Client: My target is a UBX domain-containing protein from flowering plants (Mesangiospermae): MQKASVLIRFPTGERKERRFNSSTTITSLYDYVDSLDCLKAEKYSLVSNFPRVTYGPEKHSQTLEEAGLHPQASLFIEIEQ

The starting nanobody is: QVQLVESGGGLVQAGGSLRLSCGASGTLFRNTDMGWYRQASGKQRELVASISSGGRTYYADSVKGRFTISRDNAKNTVYLQMNSLKPEDTAVYYCKALVFERRGAERYWGQGTQVTVSS

Predicted complex (target, then binder):
Amino acid sequence: MQKASVLIRFPTGERKERRFNSSTTITSLYDYVDSLDCLKAEKYSLVSNFPRVTYGPEKHSQTLEEAGLHPQASLFIEIEQ
Amino acid sequence: QVQLVESGGGLVQAGGSLRLSCGASGTLFRNTDMGWYRQASGKQRELVASISSGGRTYYADSVKGRFTISRDNAKNTVYLQMNSLKPEDTAVYYCKALVFERRGAERYWGQGTQVTVSS
């Protein structure tokens, strides 16, 4: 029932915002980014700024609510090498 | 590295069913999130269904109630059961593996399998 507005900032400077159920997972954010086909890198991370959090191996199954990304969140894409 | 092989696509009449399979190698499947995407000619790729390593599923609204994603960790395989197919479901279907390693997520794509639904 609860929603989260998630703003994702791409390395190109482009911003995409979408509402998600707070019960969805961090993986769903990656799935969303992957559907946009505007990021060509094979490896990347979703990152928040304050506090700095990288949403990787230990966090990907957390819900947005559990991760504190509710009711609003701003994430960045960092390209990995 | 990770290799994904899709199968099960083909031509089917509207109202029919198909089951897609995606076999994965080169990863610990229990720690890999899997998804099915599709891309119709001239359109943007869209997420159809996904299933986490823990079994949590997601479906696009356009397929809810008609498609079912499942996984068999012992066989390193994910399935998409597609029922009540419509011409609008015609697309190339791609399997994706999302592997979380050290610092990020790495995406692996299969080659795609064509699904064509005739009226």
């Amino acid at each position: 029932m609860q929603k989260a507005s998630v703003l994702i900032r791409f390395p190109t400077g482009e911003r995409k915002e979408r509402r998600f159920n707070s019960s969805t997972t961090i993986t769903s954010l990656y799935d969303y980014v992957d559907s946009l086909d505007c990021l060509k890198a094979e490896k990347y991370s979703l990152v928040s700024n304050f506090p700095r959090v990288t949403y990787g191996p230990e966090k990907h199954s957390q819900t947005l609510e559990e991760a504190g990304l509710h009711p609003q969140a701003s994430l960045f894409i960092e390209i990995e090498q | 590295q990770v290799q994904l092989v899709e199968s099960g696509g083909g031509l089917v009449q509207a109202g029919g069913s198909l089951r897609l399979s995606c076999g994965a190698s080169g990863t610990l499947f229990r720690n890999t999130d899997m998804g099915w995407y599709r891309q119709a000619s001239g359109k943007q790729r869209e997420l159809v269904a996904s299933i986490s390593s823990g079994g949590r599923t997601y479906y696009a609204d356009s397929v809810k109630g008609r498609f079912t994603i499942s996984r068999d960790n012992a066989k390193n395989t994910v399935y998409l059961q597609m029922n009540s197919l419509k011409p609008e479901d015609t697309a190339v279907y791609y399997c994706k593996a999302l592997v979380f390693e050290r610092r990020g997520a790495e995406r692996y794509w299969g080659q795609g399998t064509q699904v064509t639904v005739s009226s």

How does it sit?

Consultant: It has no reliable placement on the target. All structures and outcomes here are computed, not measured, so real binding may differ. Residues are numbered sequentially along each chain, without an antibody scheme.

Client: What happens with the nanobody substitutions S53->A in CDR2 and G104->F in CDR3?

Consultant: Computed binding goes up, making this mutant the incumbent, the design to build on. A definite pose appears, with F104 against target K43, Y44, E78, I79 and E80, while A53 makes no consistent contact. The ring plausibly supplies packing that glycine cannot, though the two substitutions aren't separated.

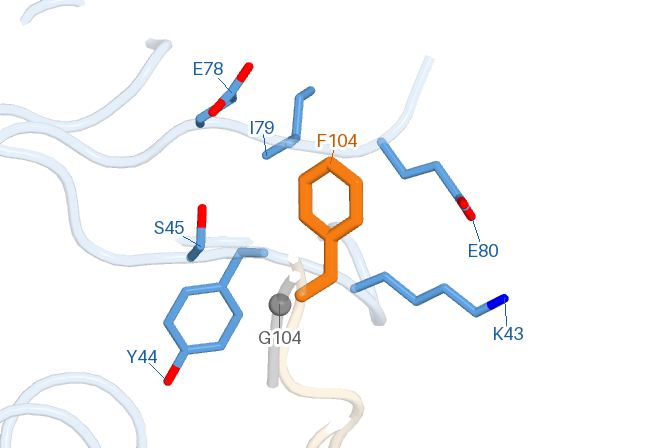
G104->F near target K43, Y44 and E78 to E80, with the old side chain gray, the new orange and target residues blue. In every panel, a dashed line is a polar contact in that particular model; the text goes by what most predictions agree on, which may be fewer bonds.

Client: And D33->N, in CDR1?

Consultant: Computed binding goes up, and N33 stays. Binder D33 hydrogen-bonds to target T27 and H60, whereas N33 keeps only the packing against T27. Those contacts don't explain the gain; shedding a negative charge near an acidic target surface may help.

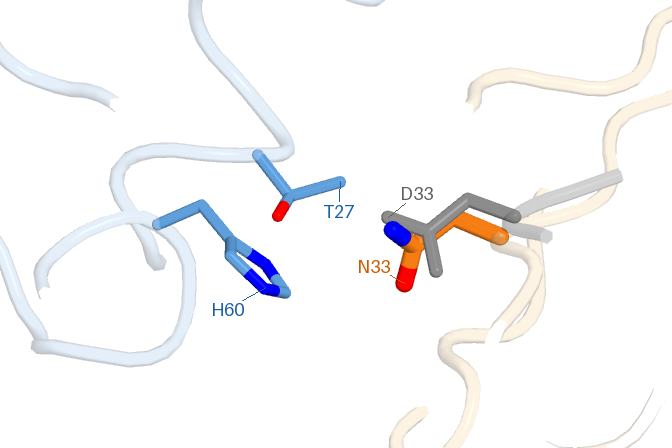
D33->N beside target T27 and H60.

Client: What about S50->R and R56->P in CDR2, with F104->H and R107->K in CDR3?

Consultant: Computed binding goes down sharply, and no reliable pose remains. In the incumbent, S50 hydrogen-bonds to target D31, R56 to the backbone of target S23, and R107 forms a salt bridge with target D34. With F104's packing also at stake, no single substitution can be blamed.

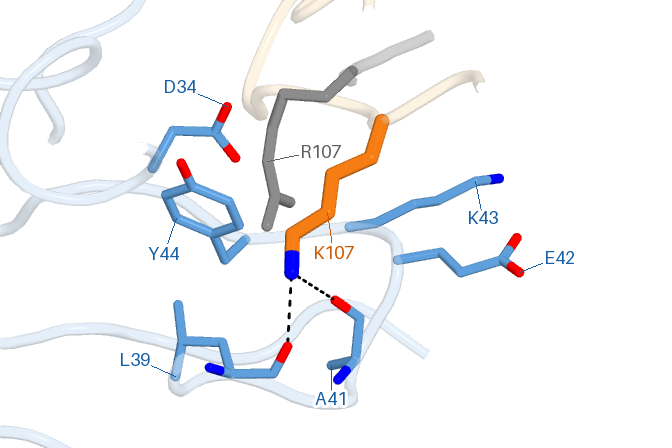
R107->K near target D34, A41, E42 and Y44.

Client: Suppose the only substitution is F100->I, in CDR3?

Consultant: Then computed binding goes down, so F100 stays. Its ring lies against target Y30, G56, P57 and H60, while isoleucine reaches only the last two. Binder N33 and R107 also lose packing against target T27 and D34, respectively. This patch seems to suit a broad, flat side chain.

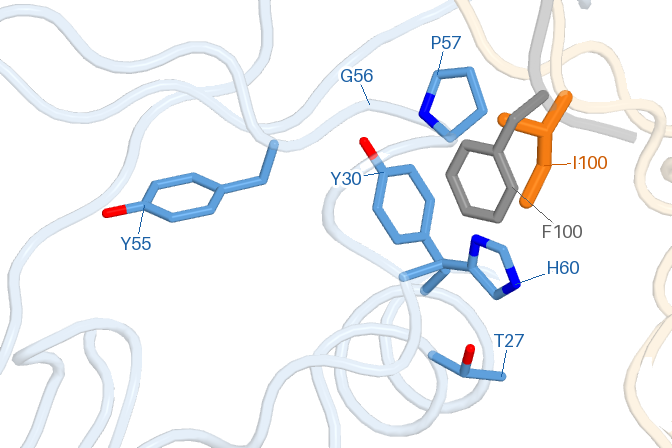
F100->I among target Y30, G56, P57 and H60.

Client: How does S50->A fare alongside R102->M in CDR3?

Consultant: Computed binding goes down a long way, and the incumbent stands. The mutant has no dependable placement. Alanine cannot make serine's hydrogen bond to target D31, and binder R102 only grazes target P57, but these modest contacts don't readily explain such a drop.

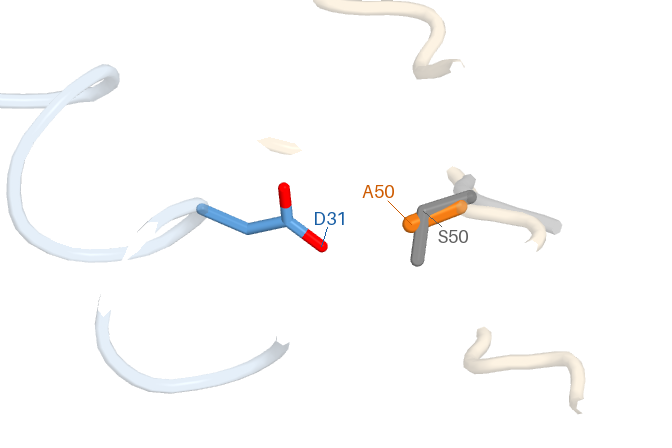
S50->A beside target D31.

Client: And R107->Q by itself?

Consultant: It sends computed binding steeply down, leaving the pose unresolved. Binder R107 pairs with target D34, hydrogen-bonds to the backbone of target A41 and E42, and rests against target Y44. Glutamine, shorter and neutral, probably cannot sustain that network.

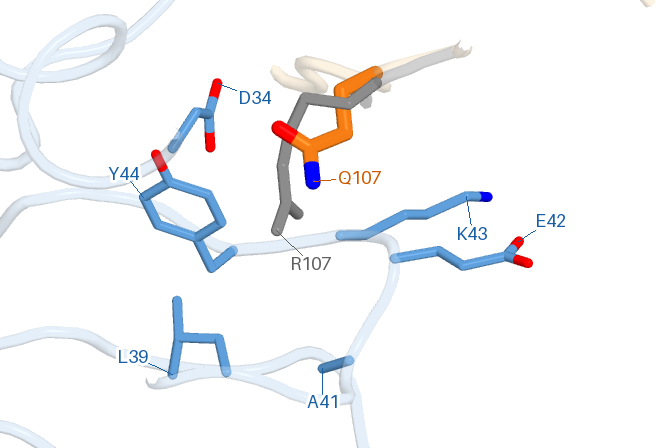
R107->Q overlaid on the incumbent's pose, near target D34, A41, E42 and Y44.

Client: What if S50->A joins Y58->S in CDR2, plus K96->R and E101->T in CDR3?

Consultant: Computed binding goes up substantially, and all four carry forward. R96 keeps lysine's salt bridges with target D31 and D34, and binder R107 gains packing against target L39. A50 merely brushes target D31, so serine's hydrogen bond is dispensable here. Before and after, position 58 has no lasting contact and 101 skims target P57. Arginine's broad charged group may suit the two carboxylates better, but its contribution isn't isolated.

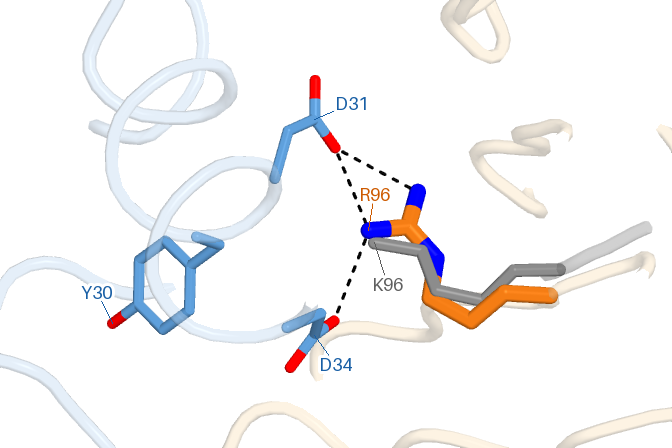
K96->R near target Y30, D31 and D34.

Client: What does R107->Y do?

Consultant: Computed binding goes far down, with no credible pose. Tyrosine offers bulk but no positive charge for target D34, and it presumably cannot reproduce arginine's hydrogen bonds to the target backbone at L39 and A41.

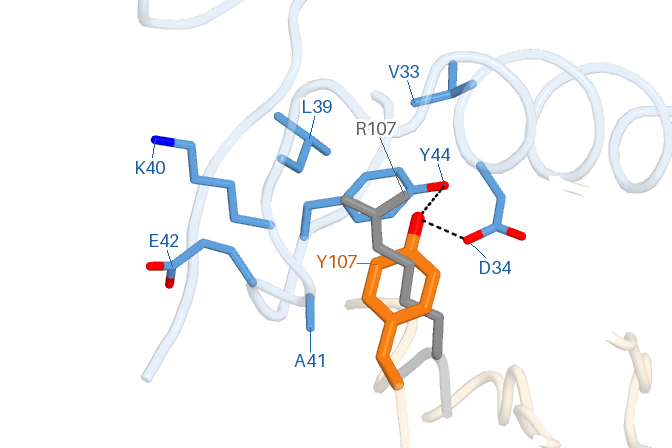
R107->Y near target D34, L39, A41 and E42.

Client: How about A53->S together with R102->M?

Consultant: Up goes computed binding, giving a new incumbent. S53 gains a faint contact with target H60, and M102 grazes target P57 as arginine does, so the contacts explain little. Binder A50 and M102, unfavorable together earlier, now coexist, which suggests their effect depends on the surrounding sequence.

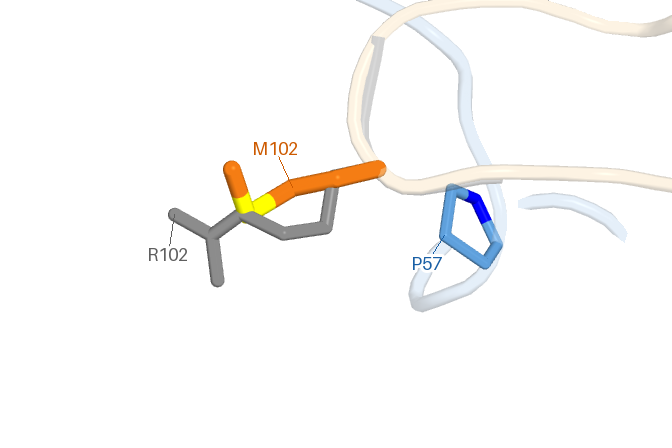
R102->M beside target P57.

Client: And R56->S with A105->K, in CDR2 and CDR3?

Consultant: Computed binding goes down heavily, and the placement becomes uncertain. The incumbent's R56 engages target S23 and T25, while its A105 nestles against target Y30 and shares a backbone hydrogen bond with target Y44. Serine may be too short, lysine too bulky, or both.

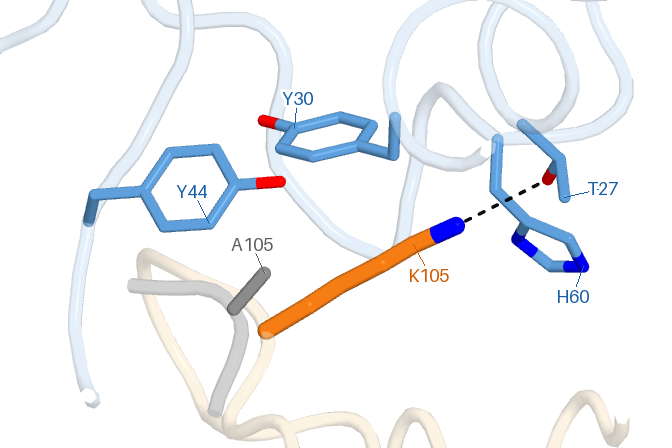
A105->K near target Y30 and Y44.

Client: What comes of A50->S, M102->L, F104->P and A105->P?

Consultant: Computed binding goes down by a wide margin, although a pose survives. S50 regains its bond to target D31, and L102 still skims target P57. But P104 loses target E78 and I79, and P105, lacking an amide hydrogen, loses the backbone bond to target Y44. Binder R56 lets go, and framework R45 loses its bond to target L36. New salt bridges from binder R103 and E106 to target E58 and K43 apparently don't compensate.

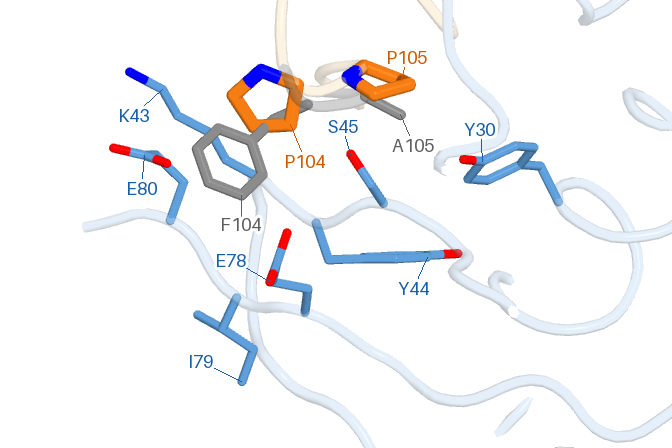
F104->P and A105->P near target Y30, Y44, E78 and I79.

Client: What about R96->M alone?

Consultant: Computed binding goes down greatly, and no clear pose emerges. Methionine is long but uncharged, so it cannot replace arginine's salt bridges to target D31 and D34. Since lysine also makes them, positive charge looks like the requirement.

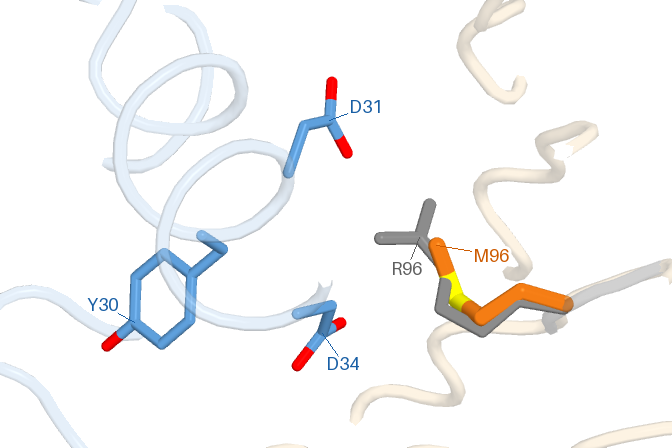
R96->M overlaid on the incumbent's pose, near target Y30, D31 and D34.

Client: And L28->T in CDR1 and G54->L in CDR2, combined with R96->K and F104->G?

Consultant: This mutant's computed binding goes down markedly. Positions 28 and 54 make no steady contact either way, and K96 keeps both salt bridges. G104 only brushes target Y44 and S45, giving up the ring's broad packing, a likely but unisolated cause. Elsewhere, binder F100 and R107 gain contacts while R45 and R56 lose some.

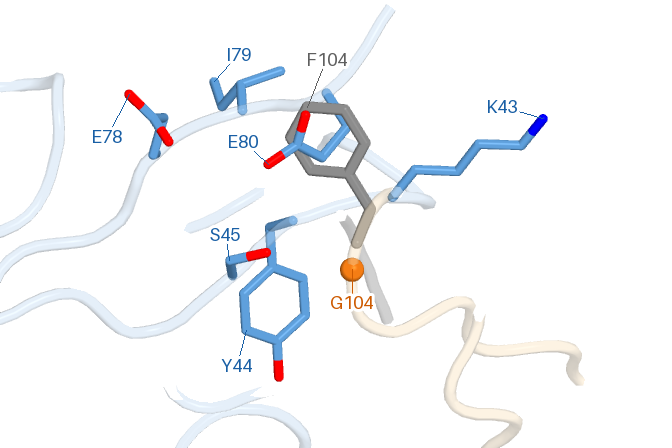
F104->G near target K43, Y44, S45 and E78 to E80.

Client: How do F100->R and R107->M fare?

Consultant: They take computed binding far down, without a trustworthy pose. One removes the ring lying against target Y30 and P57, the other the charge facing target D34. Either loss could contribute.

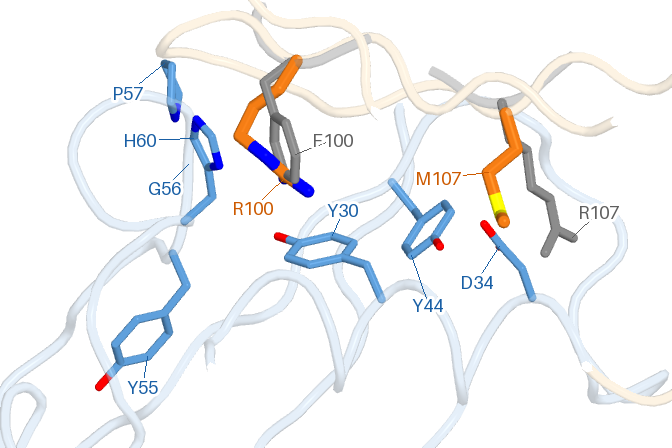
F100->R and R107->M overlaid on the incumbent's pose, near target Y30, D34 and P57.

Client: And R107->G?

Consultant: Computed binding goes down severely, and the nanobody finds no settled position. Glycine could in principle keep the backbone-to-backbone bond with target E42, so arginine's side chain appears to be what matters.

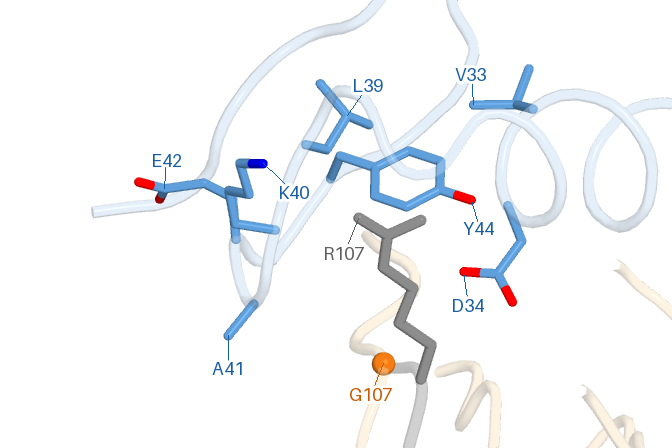
R107->G near target D34, L39, E42 and Y44.

Client: What of R103->Y with R107->N, both in CDR3?

Consultant: Computed binding goes down sharply, with no convincing pose. Binder R103 only lightly touches target S45, T54 and E78. Losing R107's network around target D34 is the likelier cause, given the single substitutions at that position.

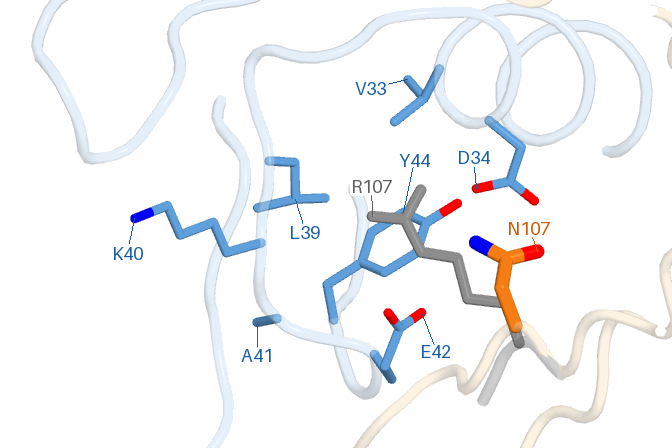
R107->N overlaid on the incumbent's pose, near target D34, L39, A41 and E42.

Client: Which design comes out best?

Consultant: The incumbent carrying D33->N, S50->A, Y58->S, K96->R, E101->T, R102->M and G104->F. Its computed binding is far above the start's, and its interface is confidently predicted. Its sequence is: QVQLVESGGGLVQAGGSLRLSCGASGTLFRNTNMGWYRQASGKQRELVAAISSGGRTSYADSVKGRFTISRDNAKNTVYLQMNSLKPEDTAVYYCRALVFTMRFAERYWGQGTQVTVSS

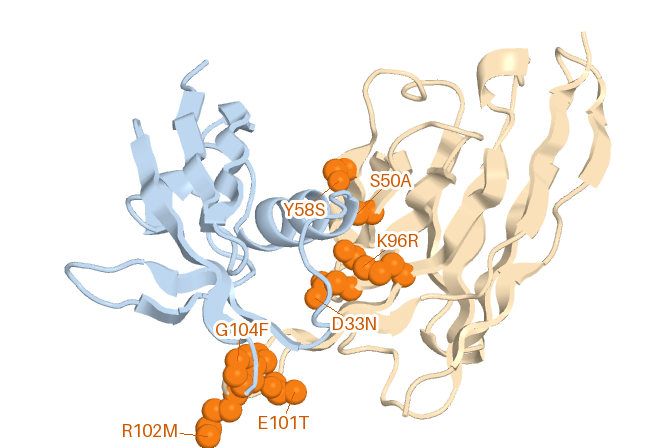
The final complex, with the target pale blue, the binder pale orange and side chains differing from the start as orange spheres.

Client: So what does this target want from a binder?

Consultant: The predictions favor positive charge facing target D31 and D34: a basic residue at binder 96, and specifically arginine at 107, which also grips the target's L39 to E42 loop. They favor phenylalanine at binder 100, against target Y30 and P57, and at 104, across the target strands bearing Y44 and I79. Binder 105 seems best kept small and able to pair with the backbone of target Y44. Binder N33, R56, L98 and E106, with framework Y37, R45, L47 and W109, complete the modelled interface.

The predictions argue against replacing R107, neutralizing 96 or shrinking the two rings. Less certainly, because those substitutions come in groups, they also disfavor losing R56 or putting lysine or proline at 105.